Scientist: How does a nanobody grip a mostly helical surface where greasy side chains lie among glutamates and lysines? It has to cover the former without stranding the charges. The target is a putative Se/S carrier protein-like domain-containing protein from a Bacillota bacterium.

Target sequence: MEHYCYFTFSNTYQAIKAEKLLTGEKWRYKMVPVPRRISSSCGTALRCALPDGEEIKVFLQAGGVLVEGSYKDKE

Starting nanobody, numbered sequentially: EVQLAESGGGLVEPGGSLRLSCAASGRTISNYAMGWGRQAPGKQRELVATINIDGNPAYVDSVKGRFTISRDNAKNTVYLQMNSLKPEDTAVYYCNAYEIIGGSLRSSSWGQGTQVTVSS

Folding the sequences together gives this model.
């Protein structure tokens, strides 16, 4: 059973920047449409495994990405 | 390349405090994002805190509110103030420097680490 963490971004530029920063890093991720249960707005979210979420968030912020929201699946 | 030397580790009781220092040499850190990672026995190294070139910090939830990262570019040094220490904080702590090249963060080096032991 996999649980995910989702990061949302204020605009497409921030999402693209996040994807570029993660290229070649050890963490597995996928760019997905923002899940409806998180937000009714359109947009792209970064989905990663739940245990990786905190490190990824800290890494993205070090690279200057503005993470608008972070959401974790409930167990 | 930037060279990093961590110091300030030690043995402390739960609830205690330590301040780690990361002295950089070879290059000024003013153009680098800086970070602290830790590696507990039998585990992979994990990032715990970063501070970008503009001085904006970020923390993992397990240390937020307890740890404070700061930088002093004039002294070419990064600090990690650790308060309310818990046994699960026991690890070797490493300082990292990151440079943005082509849209990616490039780790330039890490130091030898400094041991933090929180014993109950």

Colleague: Every structure and binding verdict here is predicted, not measured.

Scientist: Do A33M in CDR1 and A58Q in CDR2 make it bind better?

Colleague: No, predicted binding is worse. Binder A33 rests on target A62, and binder A58 on target V58 and Q61. With both lengthened, no reliable complex emerges, perhaps for lack of room.

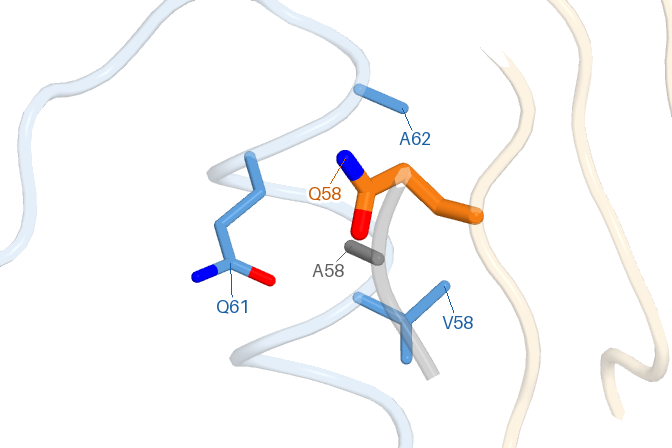
A58Q beside target V58, Q61 and A62, with the old side chain gray, the new one orange and the target blue. These views use one predicted model apiece and draw its polar contacts as dashes; the description keeps to bonds found in a majority of the models.

Scientist: After T50Y in CDR2, with G103L and L105W in CDR3, does it bind more or less avidly?

Colleague: Less avidly, the prediction suggests. T50 hydrogen-bonds to the backbone of target V58, G103 grazes target K20 and L21, and L105 lies against target L21, F59, A62 and G63. All three grow, and the placement becomes uncertain.

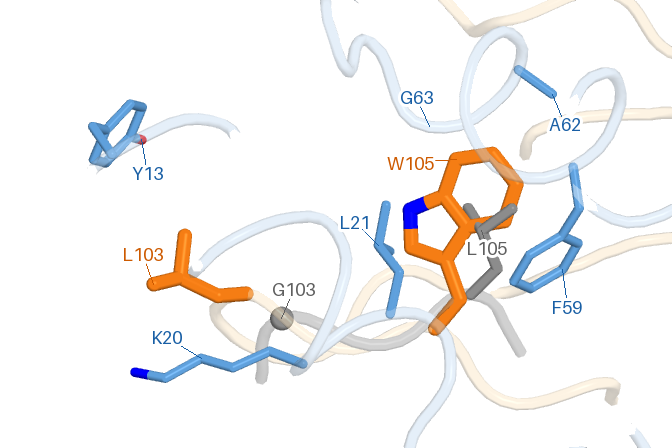
L105W and G103L with target Y13, K20, L21, F59, A62 and G63.

Scientist: How would you tag T50Y and L105W alone: better, worse or tie?

Colleague: Worse, as modelled. Keeping G103 doesn't restore a dependable fit. Tyrosine probably cannot reproduce threonine's short reach to the target backbone, though tryptophan may share the blame.

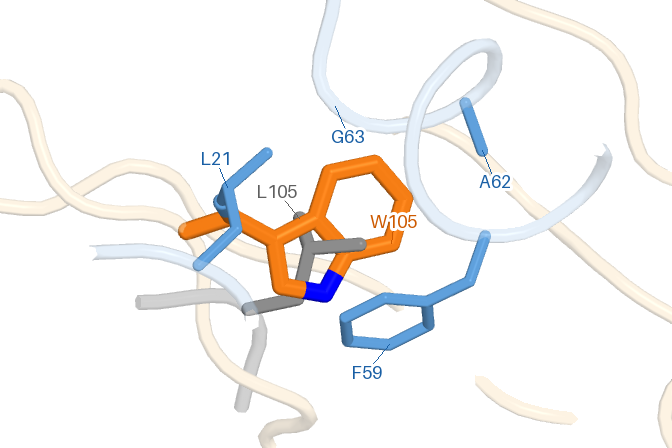
L105W with target L21, F59, A62 and G63.

Scientist: Do A33L, N52R in CDR2 and G103D improve binding?

Colleague: No, it is expected to weaken. A33 and N52 both touch target A62, and the variant has no clear docking position. Crowding around that alanine is plausible, as is a cost from the new charges.

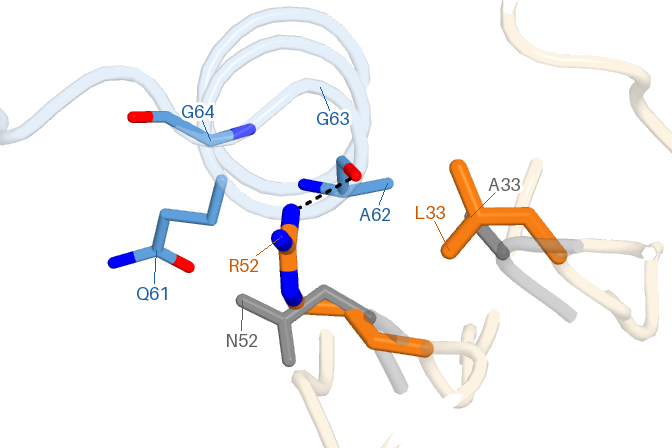
N52R and A33L with target Q61, A62, G63 and G64.

Scientist: With Y59H in CDR2 and L105F, is binding tighter or looser?

Colleague: Tighter, by prediction, so this becomes the working design. Histidine skims target E54 and V58 as tyrosine did. Phenylalanine keeps leucine's partners and may cover that nonpolar patch more fully, but neither mutation can be credited separately.

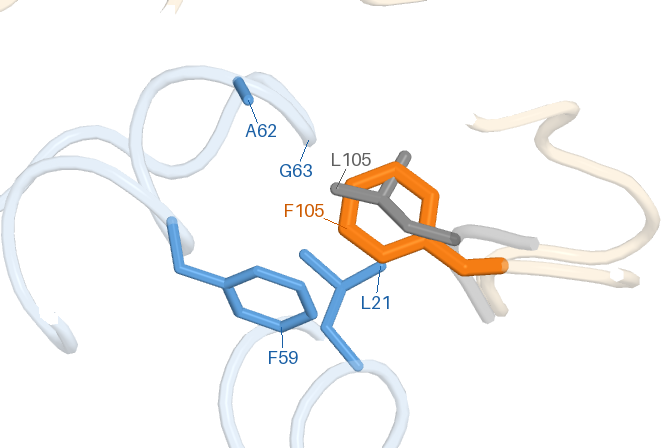
L105F with target L21, F59, A62 and G63.

Scientist: What is the verdict on T50I with S104F in CDR3?

Colleague: Predicted to be far worse, with no trustworthy arrangement. Isoleucine lacks the hydroxyl to bond with target V58's backbone, while a large ring replaces a serine that only brushed target K20 and L21.

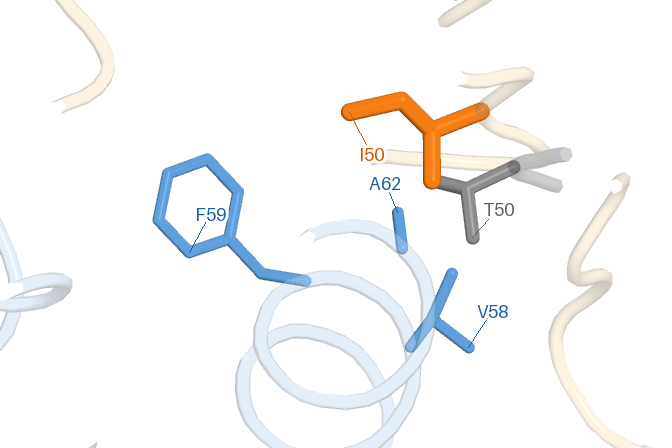
T50I with target V58, F59 and A62.

Scientist: Does it bind better with P57E in CDR2 and G103P?

Colleague: No, computed binding drops, and the pose is unresolved. P57 had no lasting contact, and G103 only grazed target K17, K20 and L21. Removing one proline and adding another could reshape both loops.

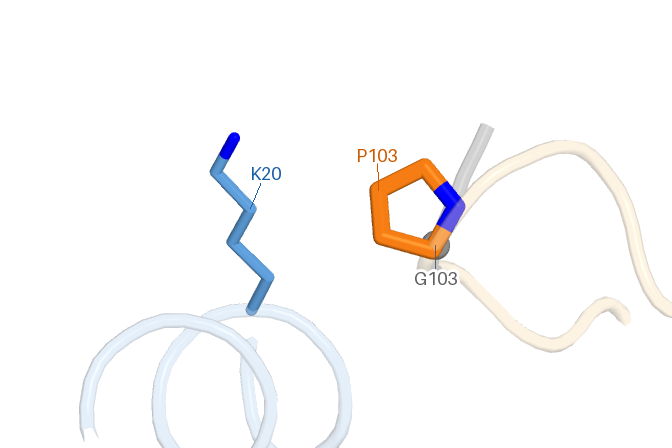
G103P beside target K20.

Scientist: After N56Q and H59F in CDR2, plus F105W, is it more or less avid?

Colleague: Less, in the model. Position 56 stays off the target, binder 59 loses its faint touch on target E54, and tryptophan meets the same residues as phenylalanine. The larger ring finds no new partner.

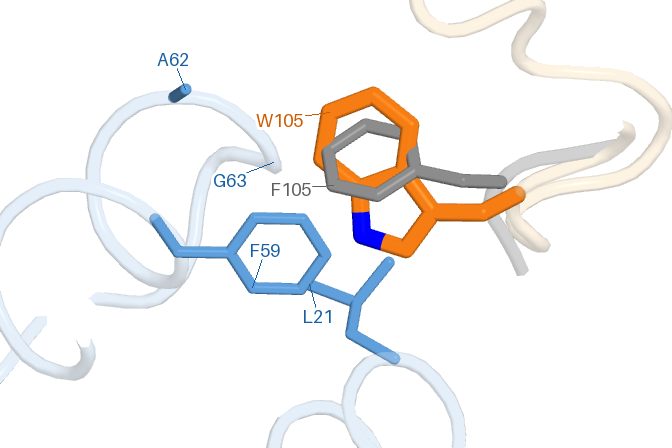
F105W with target L21, F59, A62 and G63.

Scientist: Better, worse or tie for N56E, P57T and, in CDR3, Y98F?

Colleague: Worse, as computed. Positions 56 and 57 still make no regular contact, and the ring at 98 still meets target F59. The contacts don't explain this loss.

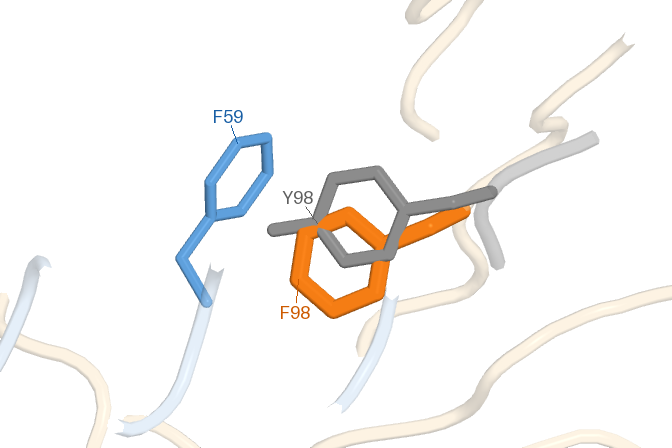
Y98F beside target F59.

Scientist: Do N56Y and A58L strengthen binding?

Colleague: No, it is predicted to be much weaker, without a settled binding mode. N56 was clear of the target, whereas A58 sat against target V58 and Q61, so I suspect leucine is too bulky there.

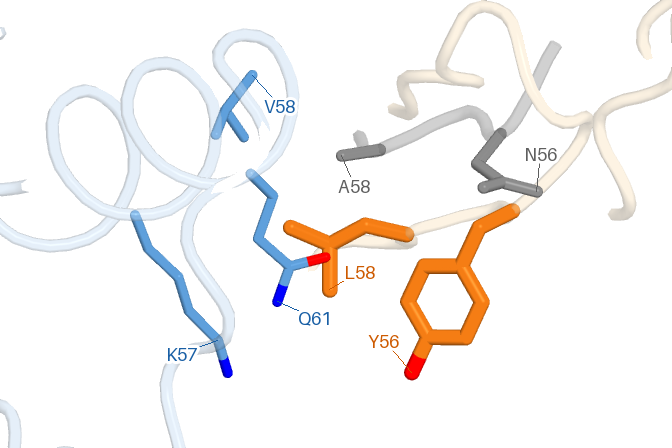
A58L and N56Y with target K57, V58 and Q61.

Scientist: Does the grip tighten or loosen after T50Y and Y98S?

Colleague: It loosens greatly in the prediction, and no convincing complex forms. The mutations remove both the threonine that bonds to target V58 and the ring against target F59. Either loss could matter.

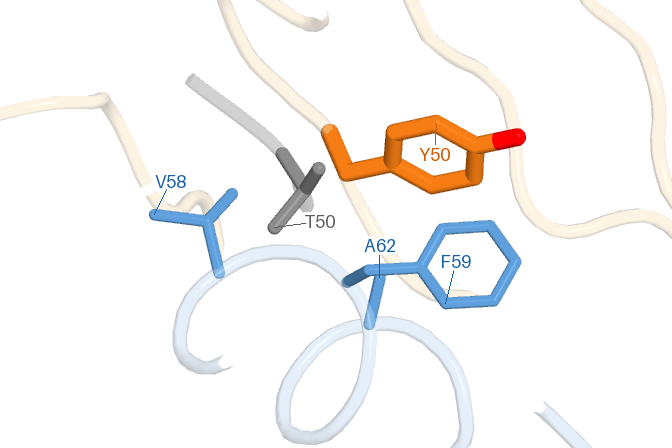
T50Y with target V58, F59 and A62.

Scientist: How do you tag H59Y with S104R?

Colleague: Worse, by prediction. Tyrosine skims the same residues as histidine. Arginine leans on target K20 and T23, where serine made only glancing contact, but framework L47 loses touch with target V58. A positive charge beside lysine may be unwelcome.

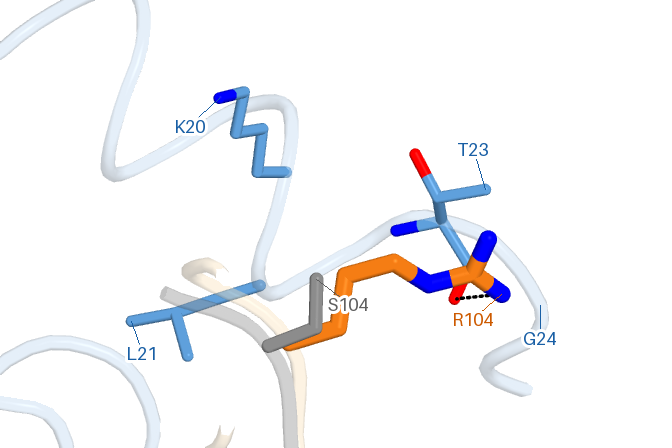
S104R with target K20, L21, T23 and G24.

Scientist: Is binding better with N56G and F105W?

Colleague: No, modelled binding falls. Position 56 remains out of contact, and tryptophan keeps target L21, F59 and A62 but loses G63. It may fit this patch less well, although glycine could also loosen CDR2.

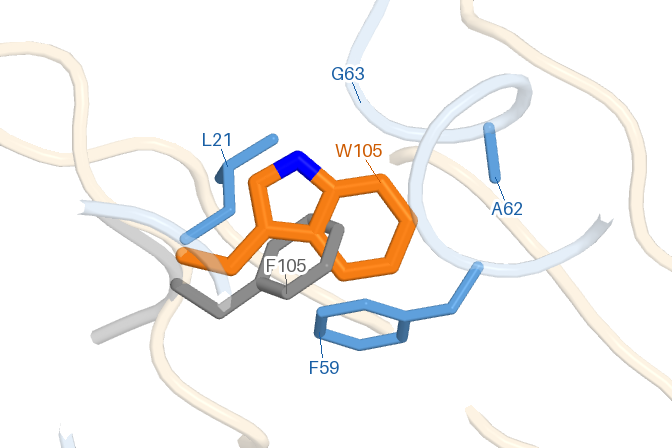
F105W with target L21, F59, A62 and G63.

Scientist: More or less avid after T50V and, in CDR3, I100M?

Colleague: Less avid, as predicted, and the docking is uncertain. Valine has threonine's shape without its hydroxyl, which points to the hydrogen bond with target V58. But I100, which touched target G63, changes too.

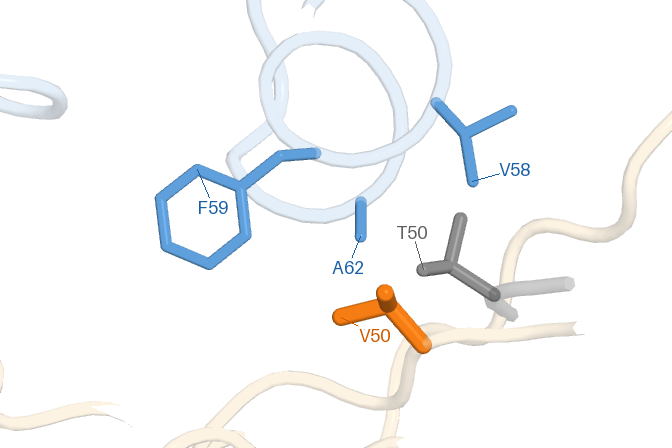
T50V with target V58, F59 and A62.

Scientist: Where do I100Y and F105M land: better, worse or level?

Colleague: Worse, in the calculation. Tyrosine trades contact with target G63 for a hydrogen bond to A62's backbone, while methionine loses target L21. The new bond may not repay the lost nonpolar cover.

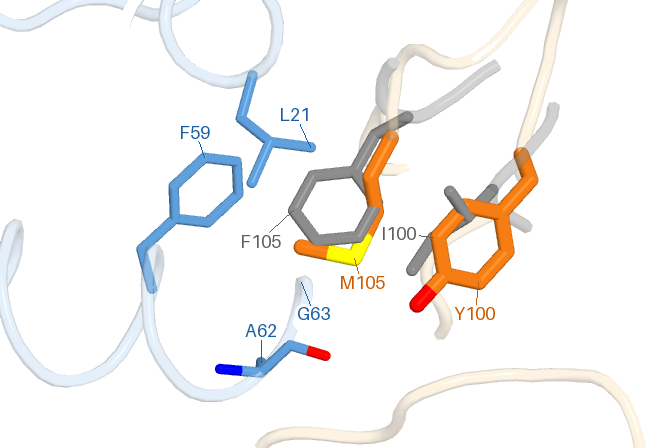
F105M and I100Y with target L21, F59, A62 and G63.

Scientist: Do A58Y and S104N help binding?

Colleague: No, predicted binding is far poorer, with no credible pose. S104 was only lightly engaged, but alanine's close seat on target V58 and Q61 again gets a larger occupant, which probably doesn't fit.

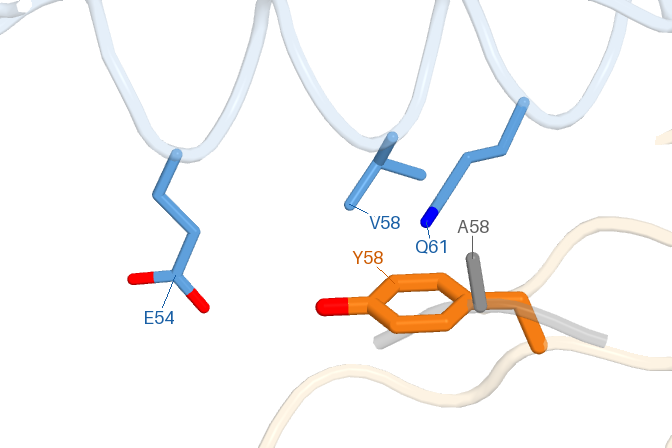
A58Y with target E54, V58 and Q61.

Scientist: After Y98M and S107L, both in CDR3, is binding stronger or weaker?

Colleague: Stronger, the model suggests, and both enter the working design. Methionine keeps tyrosine's contact with target F59, and position 107 has no persistent partner before or after. A flexible side chain may settle better at 98, but the contacts don't show why.

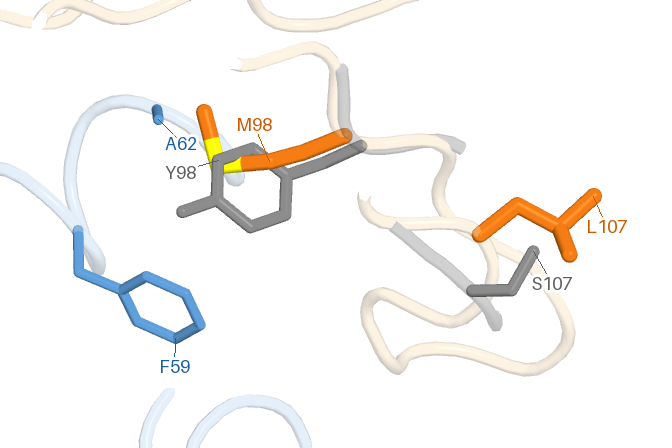
Y98M and S107L with target F59 and A62.

Scientist: And your tag for S104A, F105L and S108G, all in CDR3?

Colleague: Far better, as predicted, and all are carried forward. Alanine gives up a hydrogen bond that S104 had by now made to target K20's backbone. L105 loses target G63 but keeps L21, F59 and A62, and its backbone bonds to L21's. Position 108 stays off the target.

The loop seems to resettle: binder M98 shifts from target F59 to A62, I100 shifts from G63 to L21, and R106 reaches G24. Framework R45 loses a backbone bond to target K26. The gain belongs to the combination.

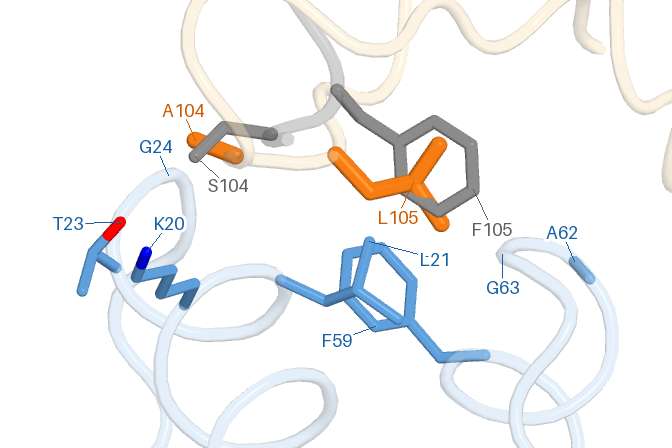
F105L and S104A with target K20, L21, T23, G24, F59, A62 and G63.

Scientist: Do N52L and L107F make it bind better?

Colleague: No, it is expected to bind far worse, and the complex is no longer well defined. N52 touched target A62, while L107 now lay against target E25 and F59, its backbone bonded to E25. Either replacement might disturb a close fit.

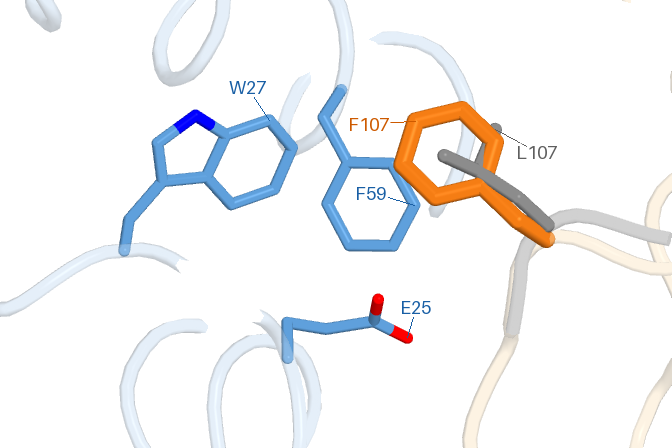
L107F with target E25, W27 and F59.

Scientist: Which design comes out best overall?

Colleague: The one from the step with S104A, F105L and S108G, confidently placed and predicted to bind far better than the start. It carries Y59H, Y98M, S104A, S107L and S108G, with leucine restored at 105.

Final sequence: EVQLAESGGGLVEPGGSLRLSCAASGRTISNYAMGWGRQAPGKQRELVATINIDGNPAHVDSVKGRFTISRDNAKNTVYLQMNSLKPEDTAVYYCNAMEIIGGALRLGSWGQGTQVTVSS

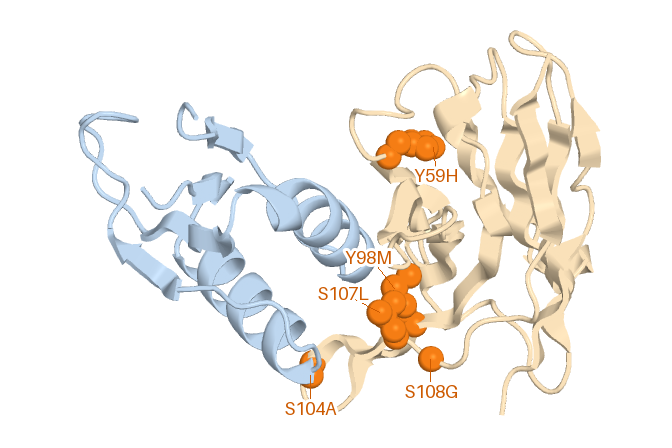
The whole final complex, target pale blue and binder pale orange, with side chains that differ from the start as orange spheres.

Scientist: So what does this target want from a binder?

Colleague: The predictions favor compact side chains against the target helix bearing V58 and A62: alanine at binder 33 and 58, asparagine at 52, and threonine at 50 for its hydrogen bond. Framework L47 and V60 add nonpolar cover, and the backbones of binder L47 and D61 bond to target E55 and E54, despite D61's like charge.

In CDR3, they favor aliphatic M98, I100, L105 and L107 over target L21, F59 and A62, with small residues at 103, 104 and 108. Hydrogen bonds secure that loop, from binder 103 and 105 to target L21, 106 to G24 and 107 to E25.

They disfavor added bulk at 33, 52, 58 and 104, replacing T50, and tryptophan at 105. Since mutations always came in groups, each of these preferences is an inference.